# A helical minibinder for Aim41

Target, Altered inheritance of mitochondria protein 41 (Aim41) from Saccharomycetaceae: MNFMLRRNGGQFQKFGFFIRCNSTESFYSKAILGLKKDLKQAMLAKDDLKKTTIRNMLSTIKNKEIDAKDTKFDEFTLFGIYSKLINQRKDSISDYLKNNREDLAGKEEQELKLIQTYLDSLPIASPQEIDTKVEKFLNDLKEKEGTVPMKDVFSKVDWNTLTKEWKASQSMIKSSIVSKYKNIF

Starting binder, 65 residues: SVRALEIRFYRILKRLRRIVEEAKARVRRRGGGENEEEILEALDYIQLKLANIEYTFRRAIVPLQ

Predicted complex (target, then binder):
Amino acid sequence: MNFMLRRNGGQFQKFGFFIRCNSTESFYSKAILGLKKDLKQAMLAKDDLKKTTIRNMLSTIKNKEIDAKDTKFDEFTLFGIYSKLINQRKDSISDYLKNNREDLAGKEEQELKLIQTYLDSLPIASPQEIDTKVEKFLNDLKEKEGTVPMKDVFSKVDWNTLTKEWKASQSMIKSSIVSKYKNIF
Amino acid sequence: SVRALEIRFYRILKRLRRIVEEAKARVRRRGGGENEEEILEALDYIQLKLANIEYTFRRAIVPLQ
């Protein structure tokens, strides 16, 4: 008998288990080591796109560590960084297309897709998963208590428990609540 | 022109990257130096700063395209 099979094979063993094993700290350090490994591979392959993109990611991470050196760095830190880098690429794509520079927009899109793969590897719920859970939460709240002012909705959330259970930061959940509130209440 | 500026910038950036890589190779070839790890870490940091400068430049010229 194989405990790896009890964990549904090897593909999730790095995943579901390691919430209990300081996965937050372990995952942050492992992700950065993974980026450094991927950079080395890109240098050996002479892949300029990957080298440039990963160097920018590592530089942004290092700057964050220097600027906020006494704070906890975890997967939500990486989520914020990668999301910002992706949004910058989206803005550049929009501007390049407005100026008929589809060649430059294409380069930005390739970088965006690469960063997106790293963002998707984070053990954090997708925006769609968060929106679904928020909608259920707000509908249940409406059924129990009727119309509730938005500030009171925030006070009814157990942020410590919910952020862990939903694998979502407080700001991610708040943003979803703000966007969904008007449609439900 | 913005195109000429872009070409000049990337030519300079490529040269700076080459200089840093050669410096790292030279430090490694000496091996076991008293400050080897500290020097390699400083050169790594310089490489990361070059990446930041590159992206800052790209963002700065987007509205000029």

The site is mostly helical and rich in charge. On the target, Lys51, Arg55 and Lys62 form a basic stretch beside Met43 and Leu58. Further along lie Arg89, the acidic pair Glu108 and Glu111, and a patch around Tyr96. The binder meets this surface chiefly through its second helix.

All structures here are computed, and every verdict on binding comes from scoring those models, not from measurement. Each variant is compared with its parent, the best design so far.

## The face of helix 2

For the L48Q, N52L, Y55F variant, predicted affinity falls. In the parent, Leu48 packs on target Leu58, Ser59 and Lys62, Asn52 grazes target Ser59 and Asn63, and Tyr55 rests on target Asn56, Gln88 and Arg89. The mutations make one position polar and strip polar groups from two others. The variant cannot be placed reliably on the target, so the cause is unresolved.

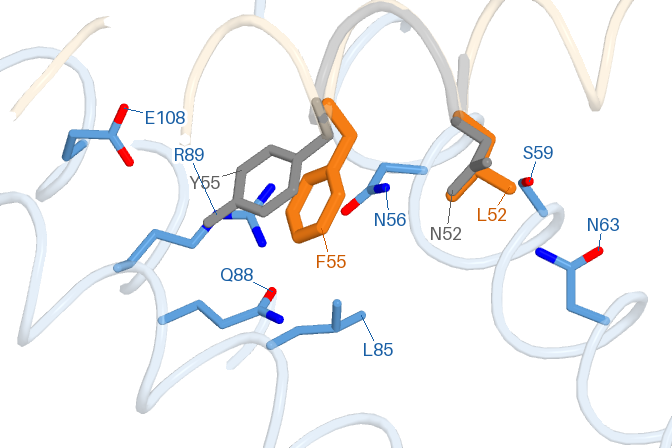
Y55F and N52L, overlaid on the parent's pose near target Asn56, Ser59 and Arg89, with old side chains gray, new ones orange and target residues blue. Throughout, dashed lines are the polar contacts of just the one model drawn; the text goes by what most predictions agree on, which may be fewer bonds.

Combining L48I, K49M, E54D and R58Y weakens predicted binding, again leaving no dependable pose. Binder Arg58 forms salt bridges with target Glu108 and Glu111, which tyrosine cannot do, and methionine cannot reproduce the hydrogen bond from Lys49 to target Asn63. Either loss could matter.

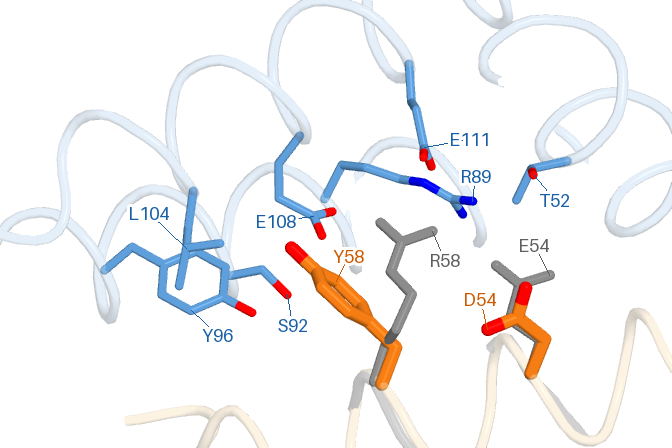
R58Y and E54D, overlaid on the parent's pose near target Thr52, Glu108 and Glu111.

With E21L, K49E, R59G and Q65N in place, the binder is predicted to bind more loosely, and its position is uncertain. The parent's Arg59 hydrogen-bonds to target Ser92 and the Gln88 backbone, while its Gln65 bonds to target Arg101. Glycine removes the arginine's reach and tends to destabilize helices, making it one plausible culprit.

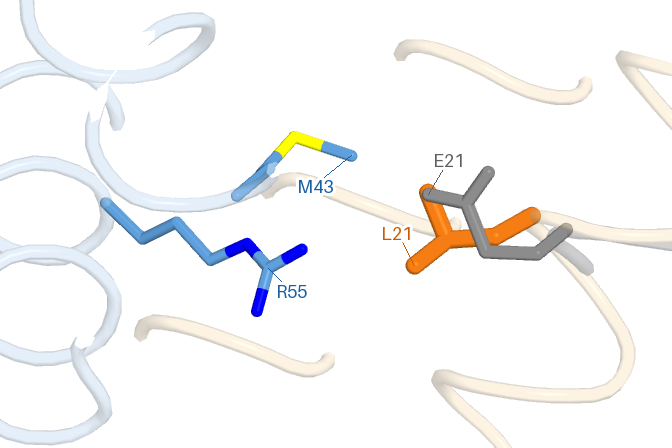
E21L, overlaid on the parent's pose beside target Met43 and Arg55.

For L48M, A51N and E54R together, computed affinity drops and no clear pose emerges. Binder Ala51 packs against target Arg55, where a larger, polar asparagine may fit poorly. The variant also alters the packing side chain at 48 and reverses the charge at 54, which only brushes target Thr52.

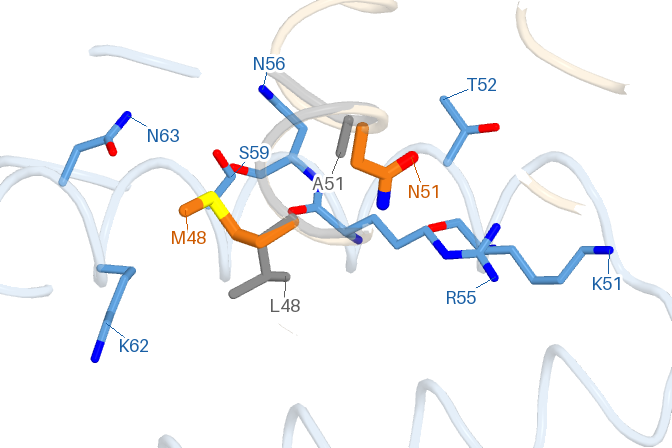
L48M and A51N, overlaid on the parent's pose near target Arg55, Ser59 and Lys62.

The pair A51S and V62K is judged weaker in the model, with no settled placement. The parent's Val62 lies on target Ser92, Asp95 and Tyr96. Both mutations replace a compact nonpolar contact with a polar one, which may suit these spots badly.

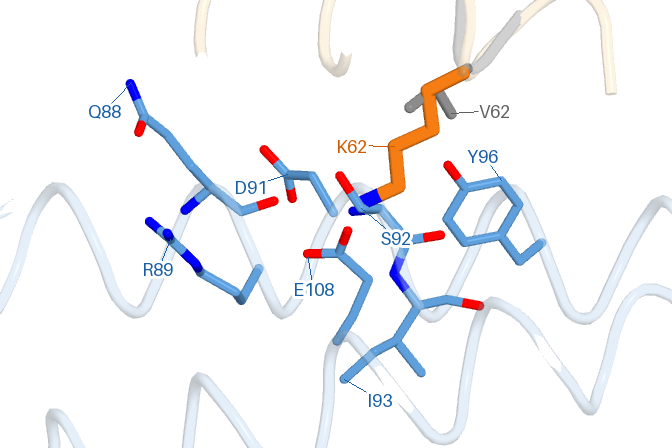
V62K, overlaid on the parent's pose near target Ser92 and Tyr96.

Once Y45W, A51S, Y55D and R59Y are introduced, the expected grip loosens and the pose is undefined. The ring that packs on target Lys62 grows, and Arg59's hydrogen-bonding group disappears. An aspartate at binder position 55 might also be repelled by target Glu108 and Glu111.

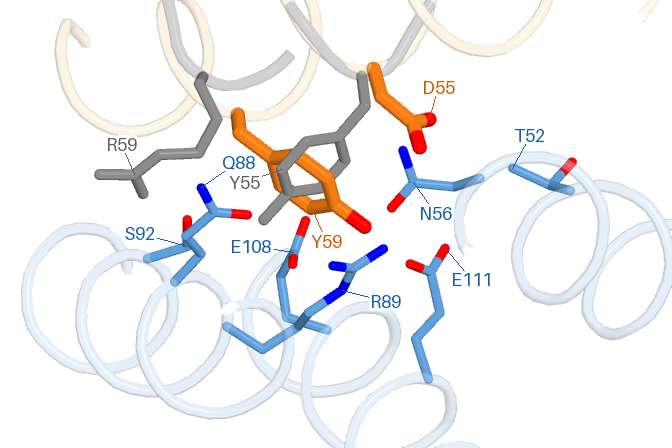
Y55D and R59Y, overlaid on the parent's pose near target Arg89, Ser92, Glu108 and Glu111.

## The margins of the contact surface

For the E21G, E54F variant, predicted affinity declines and the complex is not modelled convincingly. Glu21 only skims target Met43 and Arg55, and Glu54 target Thr52, so the contacts explain little. Removing two acids near a basic stretch may contribute, as may placing glycine in helix 1.

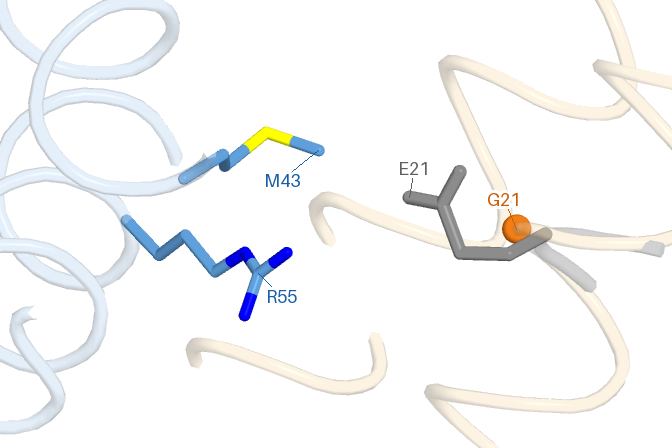
E21G, overlaid on the parent's pose beside target Met43 and Arg55.

The single mutation D44E leaves predicted binding about unchanged. It keeps the charge and adds one methylene, and neither side chain holds a steady contact with the target. The starting design remains the parent.

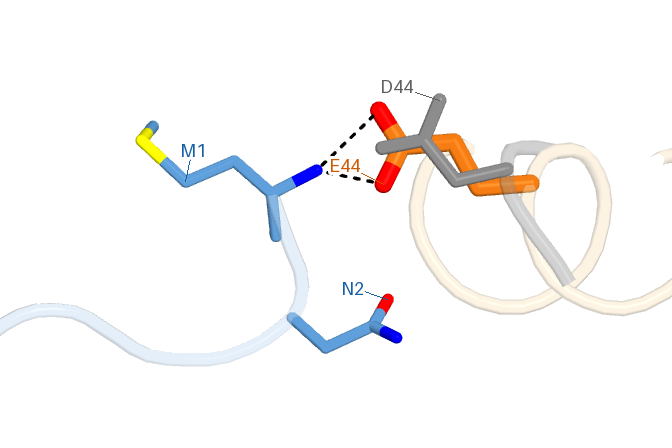
D44E, with target Met1 and Asn2.

With Y45I and Y55Q, the binder is expected to hold the target more loosely, and it has no trustworthy pose. Both rings are lost, one from target Lys62 and one from target Asn56, Gln88 and Arg89. The smaller, uncharged replacements may offer too little in return.

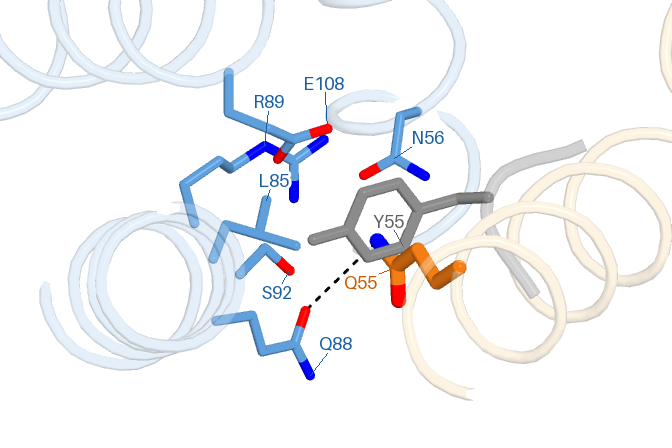
Y55Q, with target Asn56, Gln88 and Arg89.

For the R17L, A51N variant, modelled affinity falls. Binder Arg17 sits near the like charge of target Arg55, so leucine should relieve a repulsion, yet the placement becomes unreliable. Crowding by asparagine at 51 is again possible but unproven.

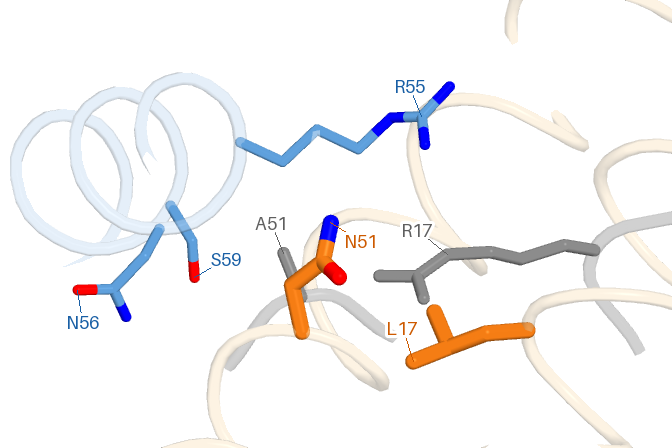
A51N and R17L, with target Arg55, Asn56 and Ser59.

Pairing E54L with Q65Y weakens computed binding and leaves the pose unresolved. Leucine removes an acid near target Thr52, and tyrosine replaces the amide that bonds to target Arg101. These peripheral polar groups may matter more than their sparse contacts suggest.

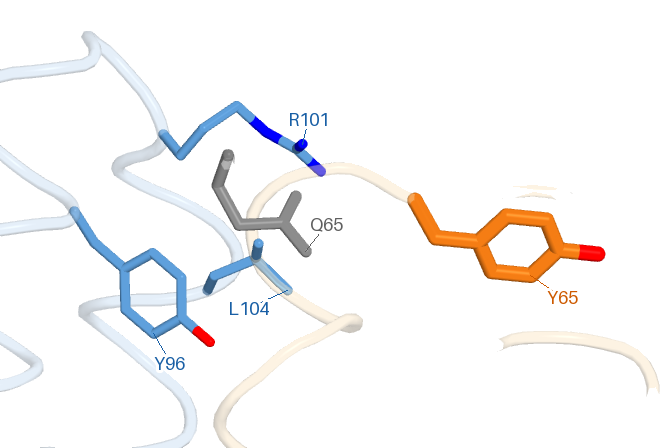
Q65Y, overlaid on the parent's pose near target Tyr96, Arg101 and Leu104.

## The Tyr96 patch and the flank of helix 1

With K24M and V62I, the binder is predicted to bind more tightly. Ile62 keeps valine's contacts with target Ser92, Asp95 and Tyr96, and binder Gln65 now packs on target Asn99. Position 24 has no steady contact before or after. Fuller packing at 62 or reduced positive charge could explain the gain, and this variant becomes the parent.

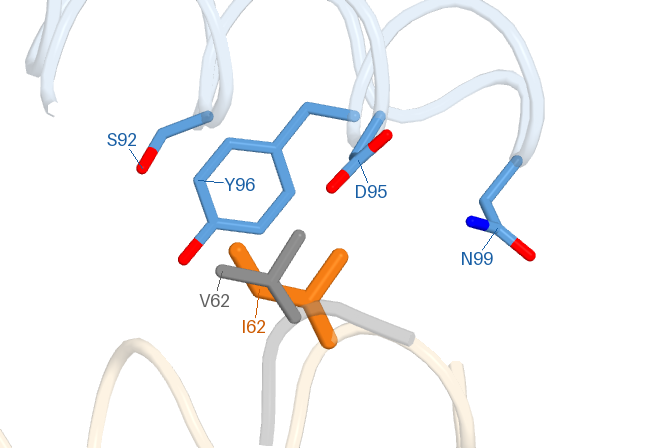
V62I, with target Ser92, Asp95, Tyr96 and Asn99.

For the E21D variant, predicted affinity stays roughly level. The shorter acid trades a faint touch on target Arg55 for one on Met43, and binder Arg59 picks up a hydrogen bond to the target's Gln88 backbone. The mutation is not kept.

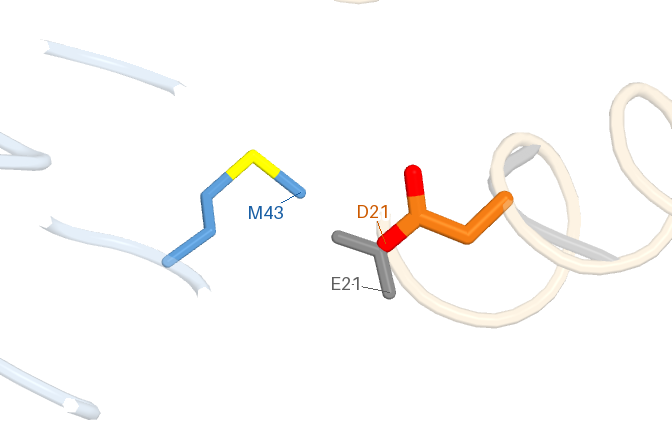
E21D beside target Met43, with the parent overlaid on the variant's pose.

The mutation R28E improves computed binding, although neither residue steadily touches the target. Elsewhere, Ile62 gains a backbone hydrogen bond to target Asn99, while Gln65 loses its packing there. A less positive binder may approach the target's basic stretch more easily, though this is an inference. Glu28 is carried forward.

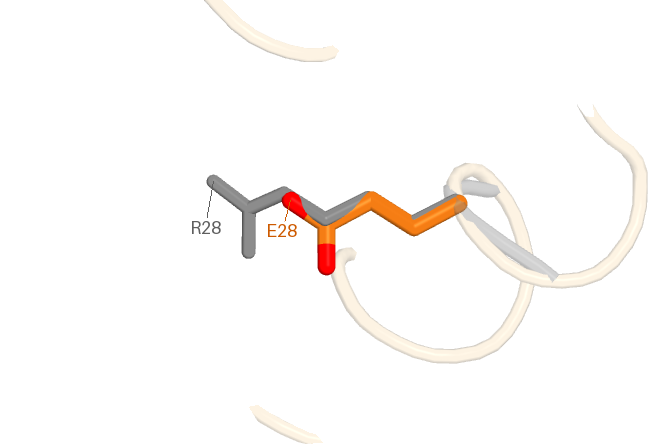
R28E, with the parent overlaid on the variant's pose and no target residue near enough to draw.

## Around target Arg55 and Arg89

Once E21D, D44E, Q47G and L48Q are combined, predicted binding tightens, and the pose shifts. Asp21 keeps the salt bridge that this parent's Glu21 makes to target Arg55 and adds one to Lys51. Glu44, previously out of contact, also pairs with target Arg55 and packs on Leu39. Gln48 lies on target Arg55 and Leu58, while position 47 still only grazes that arginine.

In the new pose, binder Met24 reaches target Met43, Arg17 pairs with target Asp48, and Tyr45 loses its packing. E21D and D44E each made little difference alone, and L48Q appeared in a variant predicted to be weaker, so their value seems to depend on context. All four mutations enter the parent.

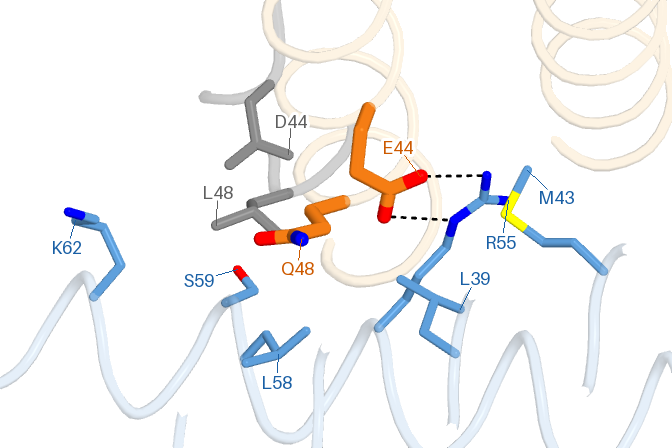
L48Q and D44E, with target Leu39, Arg55, Leu58 and Lys62.

For the E34Y, E44T, R58H, I62T variant, predicted affinity falls sharply and no credible pose remains. Position 34 has no steady contact, but the others all do. Thr44 lacks the charge to pair with target Arg55, mostly neutral His58 poorly matches target Glu108 and Glu111, and Thr62 offers target Tyr96 less nonpolar surface. Disturbing three anchors at once probably accounts for the size of the drop.

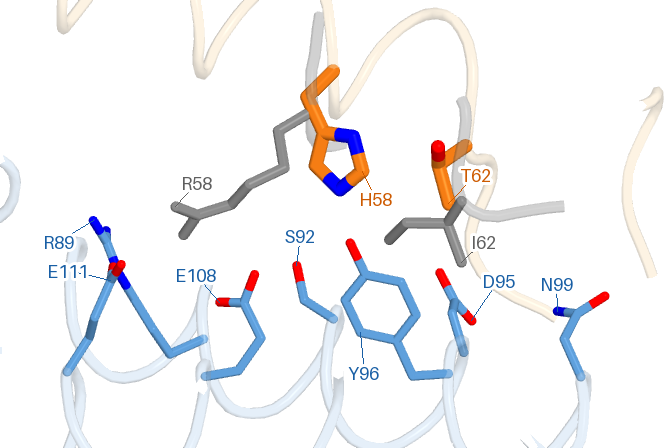
R58H and I62T, overlaid on the parent's pose near target Tyr96, Glu108 and Glu111.

The combination R17E, Y45D and Y55R strengthens modelled binding, with another shift in pose. Glu17 gives up arginine's salt bridge to target Asp48, now a like-charged neighbor, but escapes repulsion from target Lys51 and pairs with target Arg55. Asp45 bridges to target Lys62, where tyrosine had no steady contact left.

Binder Arg55 loses tyrosine's hydrogen bond to target Arg89 but still packs on it despite their like charges, and it reaches target Glu108 and Glu111. Binder Glu6 also pairs with target Arg101. Each mutation brings a salt bridge, so better charge matching is the likely explanation, though none is tested alone. All three are kept.

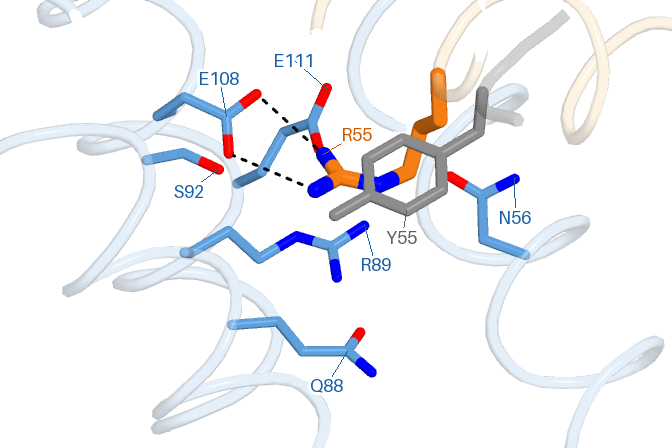
Y55R, with target Asn56, Arg89, Glu108 and Glu111.

## The assembled interface

This last variant is the best overall. It has a confidently modelled interface and is predicted to bind far better than the starting design. It carries R17E, E21D, K24M, R28E, D44E, Y45D, Q47G, L48Q, Y55R and V62I.

Final sequence: SVRALEIRFYRILKRLERIVDEAMARVERRGGGENEEEILEALEDIGQKLANIERTFRRAIIPLQ

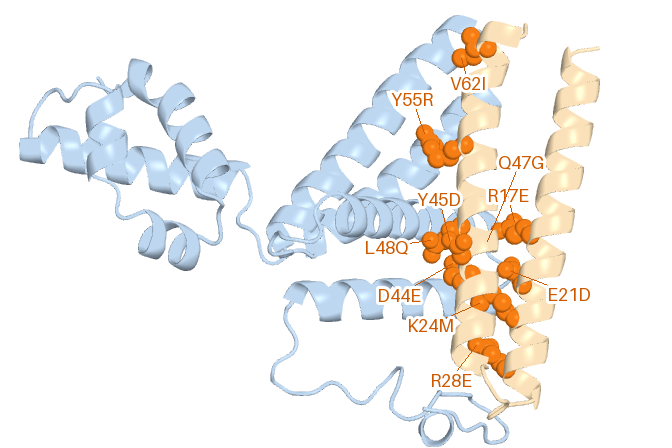
The whole final complex, with the target pale blue, the binder pale orange and side chains that differ from the start as orange spheres.

## What this target wants

The predictions favor a binder with two oppositely charged regions. Acids at binder positions 17, 21 and 44 surround target Arg55, with Asp21 also reaching target Lys51. Binder Asp45 meets target Lys62, and Glu28 now pairs with target Lys40. Further along helix 2, arginines at 55 and 58 engage target Glu108 and Glu111, and Arg59 binds target Ser92 and Asp95.

Between the charged regions, the models favor a small alanine at 51 against target Thr52, with amides at 48 and 52 that hydrogen-bond to target Lys62, Asn56 and Ser59. Nonpolar packing comes from binder Met24 on target Met43 and Ile62 on target Tyr96.

The predictions argue against replacing the arginines at 58 and 59, putting polar residues at 51 or 62, or removing the acids at 21, 44 and 54. These cautions all come from variants with several mutations, so they indicate trends without fixing the cost of any one substitution.